# Antibody Fv design against a Chloroflexota PCRF domain-containing protein

The starting design is an antibody Fv set against a largely helical site on a PCRF domain-containing protein from Chloroflexota. All structures and binding outcomes here are computer predictions, not measurements.

Target: MDALKQEVRQAWEERVIEAQTKIWETIEPELARWQYEQMNAQRLLSKAQDQAGRETWQTQVDVYQMLVIEAENDLEKEQEELALCEAMIAEIDADLAASD

Starting Fv: VH: EVQLEESGPELVKPGASVKISCKASGYSIRTYYMNWLRQKPGQGLEWIGWVIRRFTYYNEKFKDKATLTADTSSSIVYMHLSSLTSDDNAVYFCTRQDSREPFDYWGEGTLLTVSS VL: DILMTQTPLSLPVSLGDQASISCRSSQSLLLLEDIIALEWYLQKPGQSPTLLIYKASERASGVPDRFSGSGSGTDFTLKISRVEAEDLGVYYCFQDLADPKTFGAGTKLEVK

Structure prediction before any mutation:
Amino acid sequence: MDALKQEVRQAWEERVIEAQTKIWETIEPELARWQYEQMNAQRLLSKAQDQAGRETWQTQVDVYQMLVIEAENDLEKEQEELALCEAMIAEIDADLAASD
Amino acid sequence: EVQLEESGPELVKPGASVKISCKASGYSIRTYYMNWLRQKPGQGLEWIGWVIRRFTYYNEKFKDKATLTADTSSSIVYMHLSSLTSDDNAVYFCTRQDSREPFDYWGEGTLLTVSS
Amino acid sequence: DILMTQTPLSLPVSLGDQASISCRSSQSLLLLEDIIALEWYLQKPGQSPTLLIYKASERASGVPDRFSGSGSGTDFTLKISRVEAEDLGVYYCFQDLADPKTFGAGTKLEVK
Repeated sequence: MDALKQEVRQAWEERVIEAQTKIWETIEPELARWQYEQMNAQRLLSKAQDQAGRETWQTQVDVYQMLVIEAENDLEKEQEELALCEAMIAEIDADLAASD
Repeated sequence: EVQLEESGPELVKPGASVKISCKASGYSIRTYYMNWLRQKPGQGLEWIGWVIRRFTYYNEKFKDKATLTADTSSSIVYMHLSSLTSDDNAVYFCTRQDSREPFDYWGEGTLLTVSS
Repeated sequence: DILMTQTPLSLPVSLGDQASISCRSSQSLLLLEDIIALEWYLQKPGQSPTLLIYKASERASGVPDRFSGSGSGTDFTLKISRVEAEDLGVYYCFQDLADPKTFGAGTKLEVK
């Protein structure tokens, strides 16, 4: 019984690691990158010399704004996954302590 | 290692459409632009447009000719060319770009021949 | 559209000679903080283009120091101090300041 609970606990721990890895190695770096690129595109838009330059940099501002929003949504989704995984581990740990 | 593998040569009839693919490996296409270029026989390079995720931008010259799409799950970028004529005879390249950095990796090119 | 004018269109040389290729843009290619949106690509026969120079003067990784880029504003030059057989092909200047992205017509470097 406790061996089975430990096996289930391990599965939840692996999901915590997976979510943390996505956040730290992918989502947060992408968010920071898109925010930087959006700011840079906004500066270049303000310096555009003709209509072609204005269209170029306005398009880039819009694209990076949407990429920021998508990265923010991905972050929220993984933070919710972490909260779920941590709650389930805590429940298993409480059950294991009660058995002893 | 990053690689871009284009689909093979295409021989098509006038008025047809074609879909050229660029399969990317060694990186995620979610975070890089994919650009497409055209080179007619014995001529220079022309920029067609770029795609990243669902976002695209086209050279006005090609906006009624080319449609770019990206399938991030399969890591393949597609270029659909419509209403083909002999004026579309060319080699078509896909090339990767990180934001405003140079084109760092290139496909080998796809030869398109439109014959009567 | 930003027009990129290359001269010459054909450049015959003897191996070991210095070569110089000019590129002029119809408007300044200056980006933020003195970054220049000008690049040079080499396309060898039957191959895809490869990057030689970016930011007008920065050599790409693996490019020999016999290649040098210079210029600012609208006037740019690519120099090859001692042409080798592996340098033969078509050289393109390229701007990425504005869309559409545009290339020069190319300069074919060939043996006399």

Binder residues are marked HC (heavy chain) or LC (light chain), and unmarked residues are the target's. Numbering is sequential along each chain.

HC Arg30, Arg53 and Arg54 face the acidic Glu30 and Glu70, while HC Phe55 rests on Val63, Met66 and Leu67. CDR-H3 reaches Arg33, Glu37, Trp57 and Tyr64, and the light chain lies along Arg43, Leu44, Lys47, Asp50 and Thr56. Each round is compared with the parent, the best design up to that point.

Round 1. HC W50I/F55L is predicted to be neutral. HC Ile50 loses the tryptophan's contact with Thr59, and HC Leu55 leaves the Val63/Met66/Leu67 patch and only grazes Ile69. The Fv binds in a different pose, so this says little about the aromatics' value in the original one.

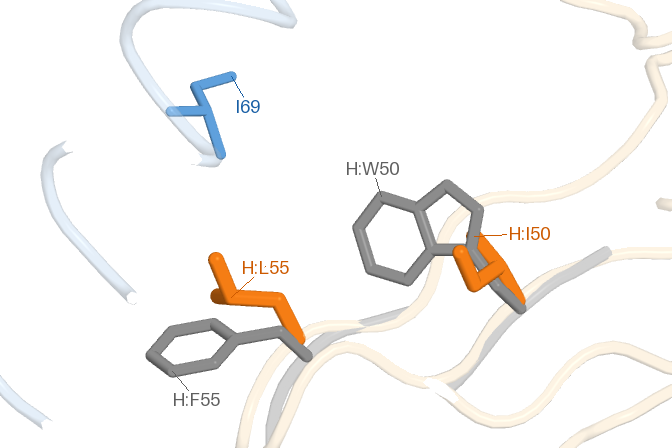
HC W50I/F55L near Ile69, with the old binder overlaid on the new pose, old side chains in gray, new ones in orange and target residues in blue. Each close-up shows one of several predicted models, with close polar atoms joined by dashes; the text goes by what most predictions agree on, which may be fewer bonds.

Round 2. HC R30P/S99D is strongly disfavored by the calculation. In the parent, HC Arg30 pairs with Glu30 and HC Ser99 hydrogen-bonds to Glu37 and Tyr64. The variant has no reliable pose, though an acid beside Glu37 and a proline constraining CDR-H1 are both plausible liabilities.

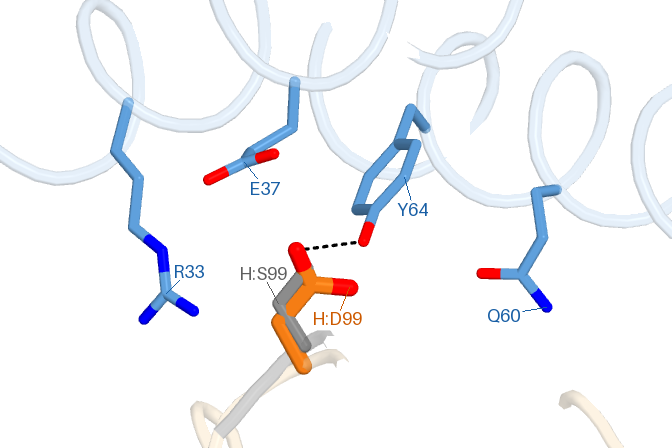
HC S99D with Arg33, Glu37, Gln60 and Tyr64.

Round 3. HC Y33W with LC L32H leaves predicted binding about the same. HC Trp33 packs against Trp34 and Tyr64 but lacks the tyrosine's hydrogen bonds to Gln60 and Tyr64. LC His32 retains little of the leucine's contact with Arg43, Leu44 and Lys47, and HC Ser99 loses its bond to Glu37. New packing, also from HC Trp50 and Arg100, may offset these losses.

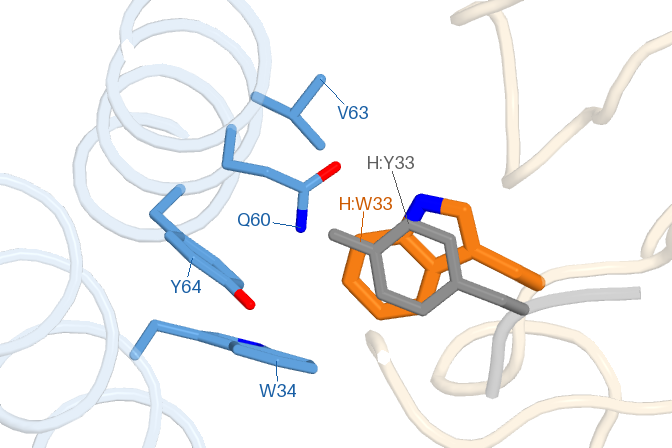
HC Y33W with Trp34, Gln60, Val63 and Tyr64.

Round 4. HC Y33I/D98E with LC D99S is expected to reduce affinity. HC Ile33 touches Trp34 in place of Gln60 and Tyr64, and LC Ser99 lacks the aspartate's backbone hydrogen bond to Thr56. HC Glu98 keeps the salt bridge to Arg33. The pose shifts, so the cost is hard to assign.

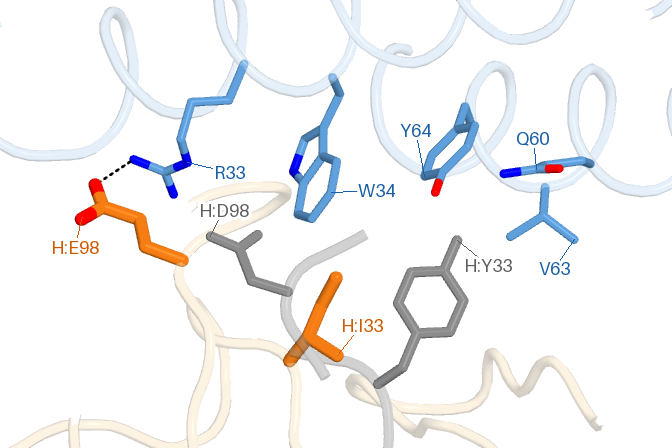
HC Y33I/D98E with Arg33, Trp34, Gln60, Val63 and Tyr64.

Round 5. HC F55Y with LC L32D/L97W is predicted to be beneficial and becomes the parent. HC Tyr55 stays on Val63 and Met66 and adds a hydrogen bond to Glu70. LC Asp32 forms salt bridges with Arg43 and Lys47, where leucine offered only packing. LC Trp97, replacing a leucine that hardly reached the target, packs on Ala48 and makes a backbone hydrogen bond with Trp57. Any of the three could contribute.

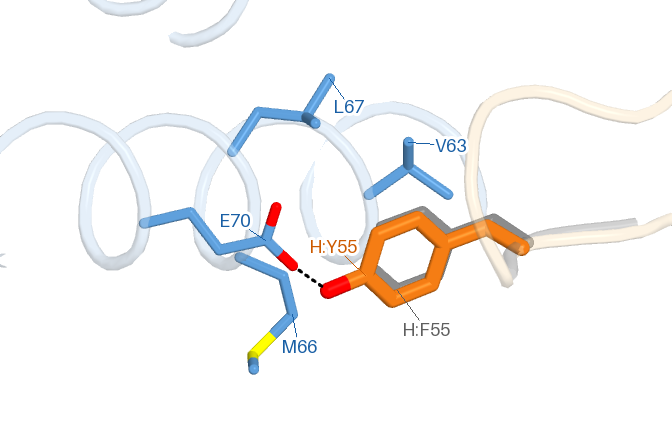
HC F55Y with Val63, Met66, Leu67 and Glu70.

Round 6. HC R53M/R100W with LC E33D is less likely to bind, by the model. HC Met53 keeps Leu67 but loses the salt bridges to Glu30 and Glu70. HC Trp100 extends its contact from Trp57 to Thr56 and Gln60, while LC Trp97 loses its bond to Trp57, possibly through crowding. LC position 33 makes no stable contact with either side chain.

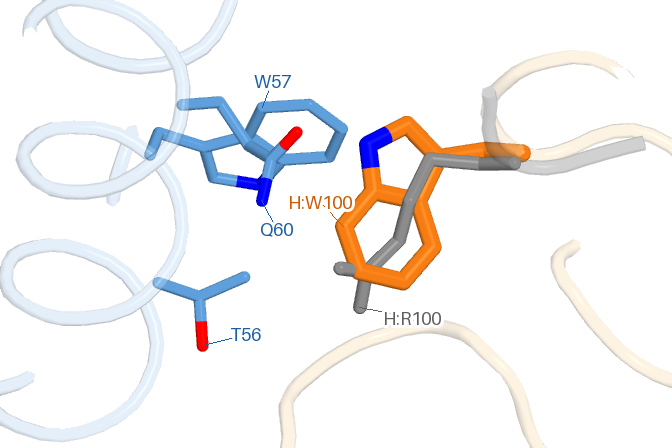
HC R100W with Thr56, Trp57 and Gln60.

Round 7. HC S99T with LC A98G/D99S is expected to hurt badly. HC Thr99 leans on Glu37 without either of the serine's hydrogen bonds, suggesting little room for an extra methyl. LC Gly98 only brushes Thr56 and may loosen CDR-L3, where LC Trp97 loses its bond to Trp57. LC Ser99 keeps the backbone bond to Thr56.

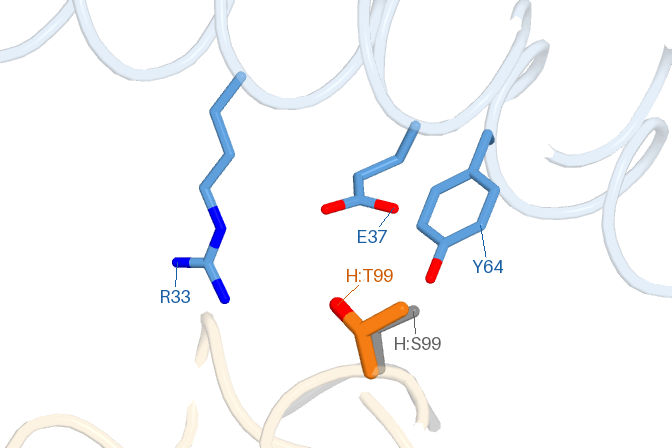
HC S99T with Arg33, Glu37 and Tyr64.

Round 8. LC A98V is expected to enhance affinity and is carried forward. Alanine scarcely reached Ala52 and Gly53, whereas valine packs against both, and LC Trp97 gains contact with Leu44. Such small target residues probably leave a hollow that a branched nonpolar side chain fills.

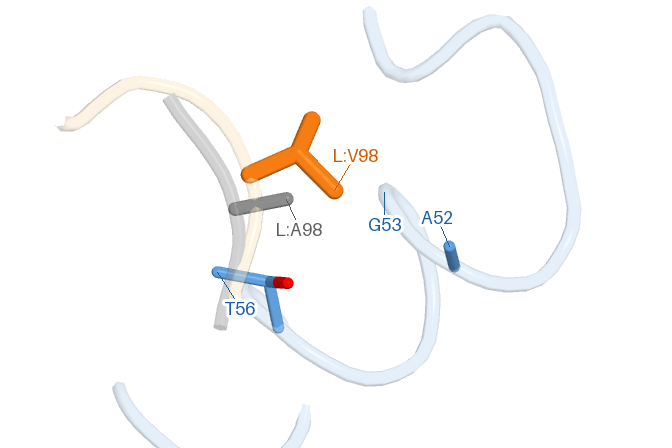
LC A98V with Ala52, Gly53 and Thr56.

Round 9. HC R53Q makes little difference to the calculation. Glutamine keeps the contact with Leu67 but forms neither salt bridge, and nearby contacts rearrange. The bridges to Glu30 and Glu70 thus appear dispensable, and their loss alone is unlikely to explain round 6.

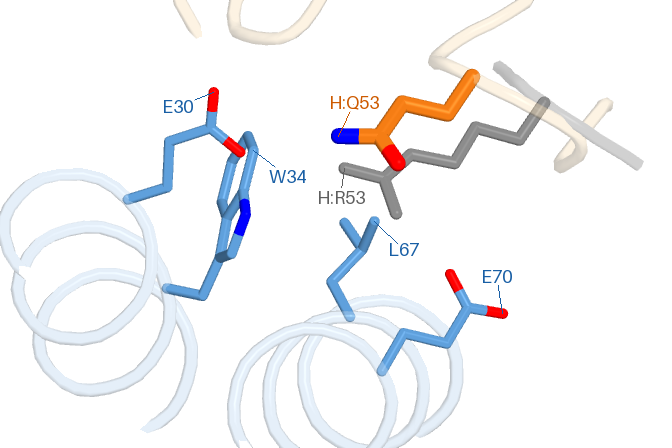
HC R53Q with Glu30, Trp34, Leu67 and Glu70.

Round 10. HC Y55F/R100K is predicted to be highly deleterious. HC Phe55 covers the hydrophobic patch but has no hydroxyl for Glu70. HC Lys100 still lies on Trp57 and also touches Gln60. The lost hydrogen bond may matter, but these modest changes do not explain so large a drop.

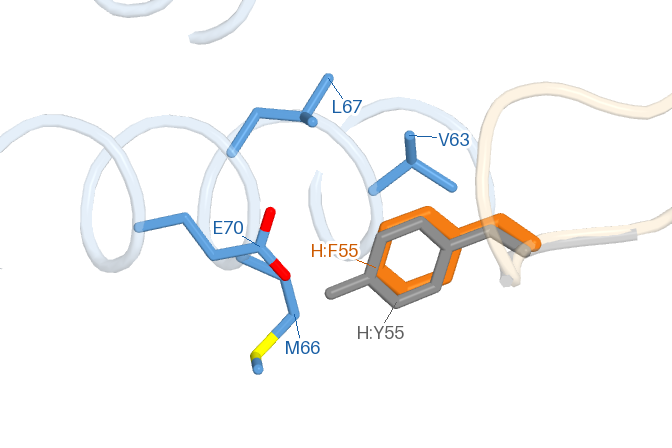
HC Y55F with Val63, Met66, Leu67 and Glu70.

Round 11. HC T31I is expected neither to help nor to hurt. Like threonine, isoleucine packs on Glu30 and Trp34 and keeps the backbone hydrogen bond to Arg33, so the hydroxyl seems unnecessary.

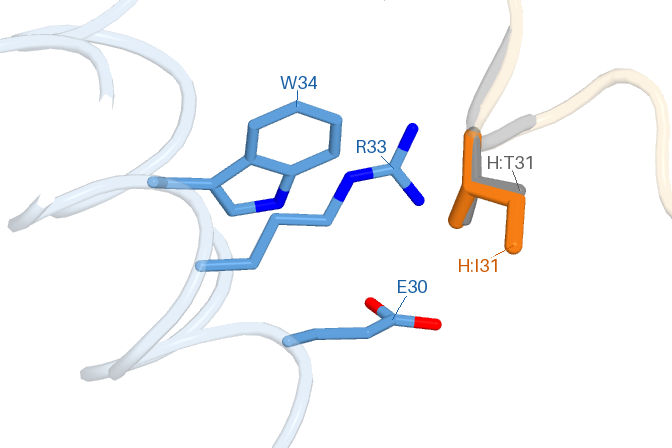
HC T31I with Glu30, Arg33 and Trp34.

Round 12. HC Y33F/Y57N is favored by the calculation and becomes the parent. HC Phe33 gives up the hydrogen bonds to Gln60 and Tyr64 and packs on Val63 and Tyr64, while HC Arg100 now hydrogen-bonds to Gln60. HC Asn57 touches Thr59, as tyrosine did. Removing the HC Tyr33 hydroxyl may improve the nonpolar fit and free Gln60, but neither substitution is tested alone.

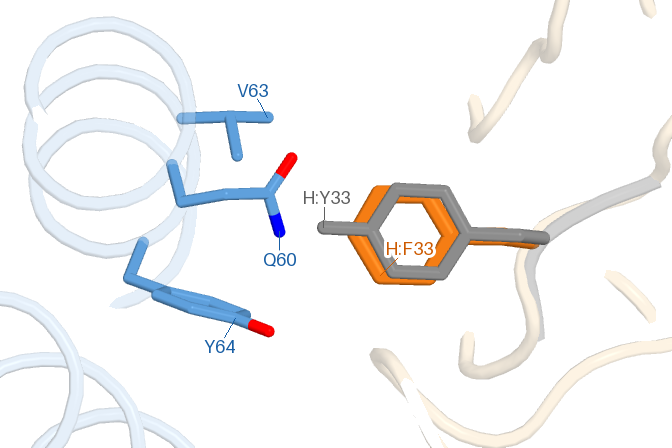
HC Y33F with Gln60, Val63 and Tyr64.

Round 13. HC R53D/S99K with LC L31G is far less likely to bind, by the model. HC Asp53 replaces two salt bridges with a like charge beside Glu70. HC Lys99 pairs with Glu37 but sits near the positive Arg33 and loses the bond to Tyr64. LC Gly31 gives up slight contact with Leu44 and Lys47, and HC Phe33 comes off Tyr64. Charge repulsion probably contributes.

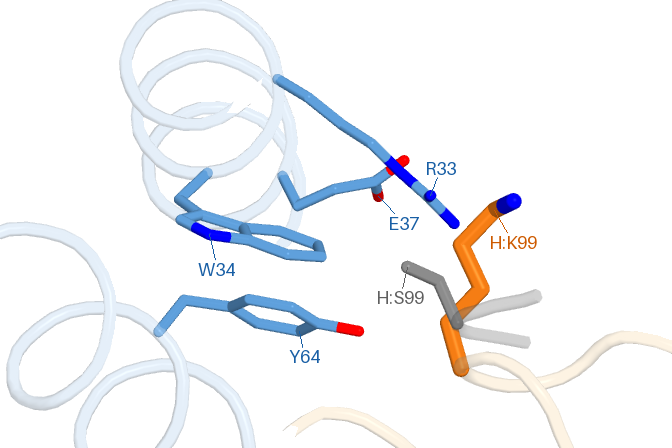
HC S99K with Arg33, Trp34, Glu37 and Tyr64.

Round 14. HC T31D/Y55L is expected to lower affinity. HC Asp31 keeps the backbone bond to Arg33 but trades packing on Glu30 and Trp34 for a like charge near Glu30. HC Leu55 touches only Val63, where tyrosine also covered Met66 and Leu67 and bonded to Glu70. Either change could account for the decline.

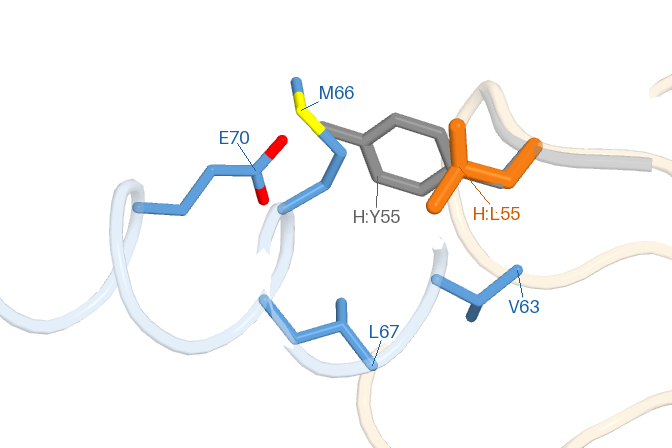
HC Y55L with Val63, Met66, Leu67 and Glu70.

Round 15. HC R54E is predicted to be neutral. A salt bridge to Glu70 becomes a like-charge pairing, so the contacts do not explain the result. Solvent may screen the charges at this position.

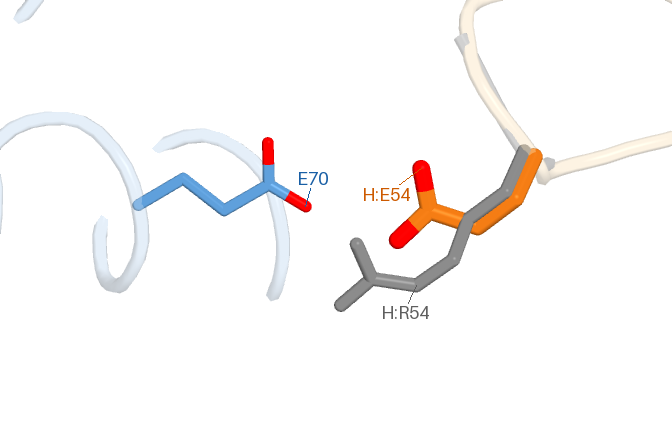
HC R54E with Glu70.

Round 16. HC R30K/T31S leaves expected affinity essentially unchanged. HC Lys30 holds neither of the arginine's salt bridges, to Glu30 and Asp74. HC Ser31 exchanges packing for a hydrogen bond to Glu30 and keeps the backbone bond to Arg33.

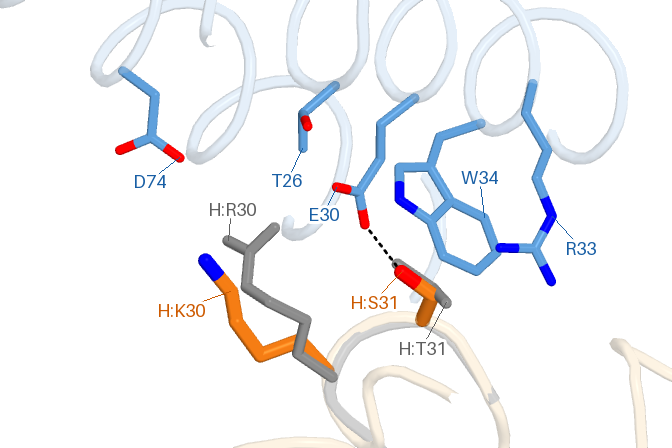
HC R30K/T31S with Thr26, Glu30, Arg33, Trp34 and Asp74.

Round 17. HC R30N is about as likely to bind as the parent, by the model. Asparagine makes no lasting target contact, and HC Thr31 comes off Trp34. As in round 16, the bridges to Glu30 and Asp74 seem to add little.

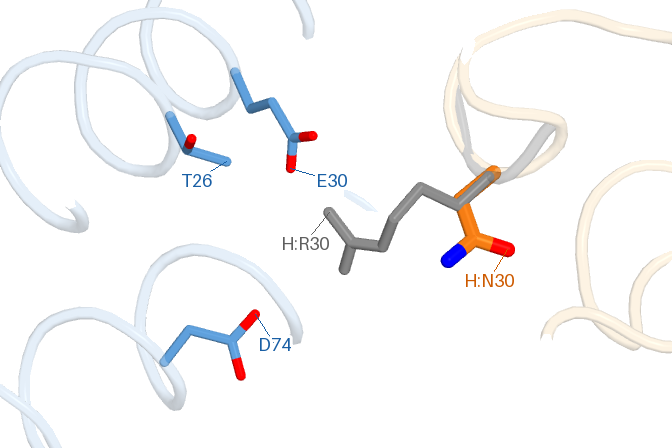
HC R30N with Thr26, Glu30 and Asp74.

The best design is the parent from round 12, carrying HC Y33F/F55Y/Y57N and LC L32D/L97W/A98V. It is predicted to bind far better than the starting Fv, with a confidently modelled interface.

Final Fv: VH: EVQLEESGPELVKPGASVKISCKASGYSIRTYFMNWLRQKPGQGLEWIGWVIRRYTNYNEKFKDKATLTADTSSSIVYMHLSSLTSDDNAVYFCTRQDSREPFDYWGEGTLLTVSS VL: DILMTQTPLSLPVSLGDQASISCRSSQSLLLDEDIIALEWYLQKPGQSPTLLIYKASERASGVPDRFSGSGSGTDFTLKISRVEAEDLGVYYCFQDWVDPKTFGAGTKLEVK

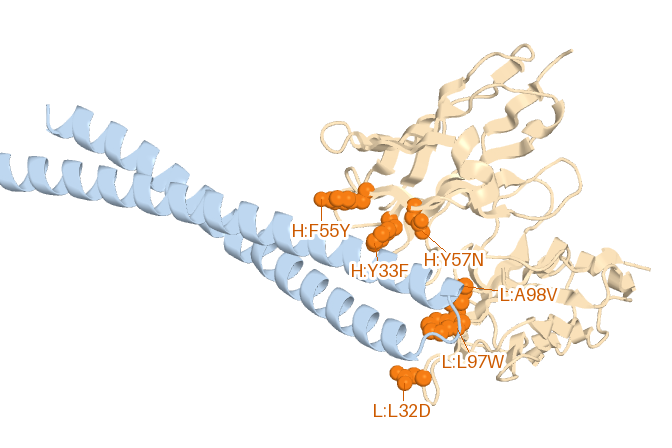
The final complex, with the target in pale blue, the binder in pale orange and side chains that differ from the start as orange spheres.

Against this target, the predictions favor close packing along the helices with a few well-placed polar groups. The clearest case, isolated by a single substitution, is LC Val98 against Ala52 and Gly53. Combined substitutions support HC Tyr55 spanning the Val63/Met66/Leu67 patch and bonding to Glu70, and HC Phe33 against Val63 and Tyr64. They also support an acid at LC 32 facing Arg43 and Lys47, and tryptophan at LC 97 among Leu44, Ala48 and Trp57.

The predictions also favor keeping the small, polar HC Ser99 between Glu37 and Tyr64, and HC Arg100 on Trp57 and Gln60. Every round that replaces either is disfavored, though always alongside other changes. The salt bridges from HC Arg30, Arg53 and Arg54 each appear expendable. Acids at HC 31, 53 or 99, near the target's glutamates, and glycine at LC 31 or 98 occur only in disfavored designs and are best avoided, although an acid at HC 54 is tolerated.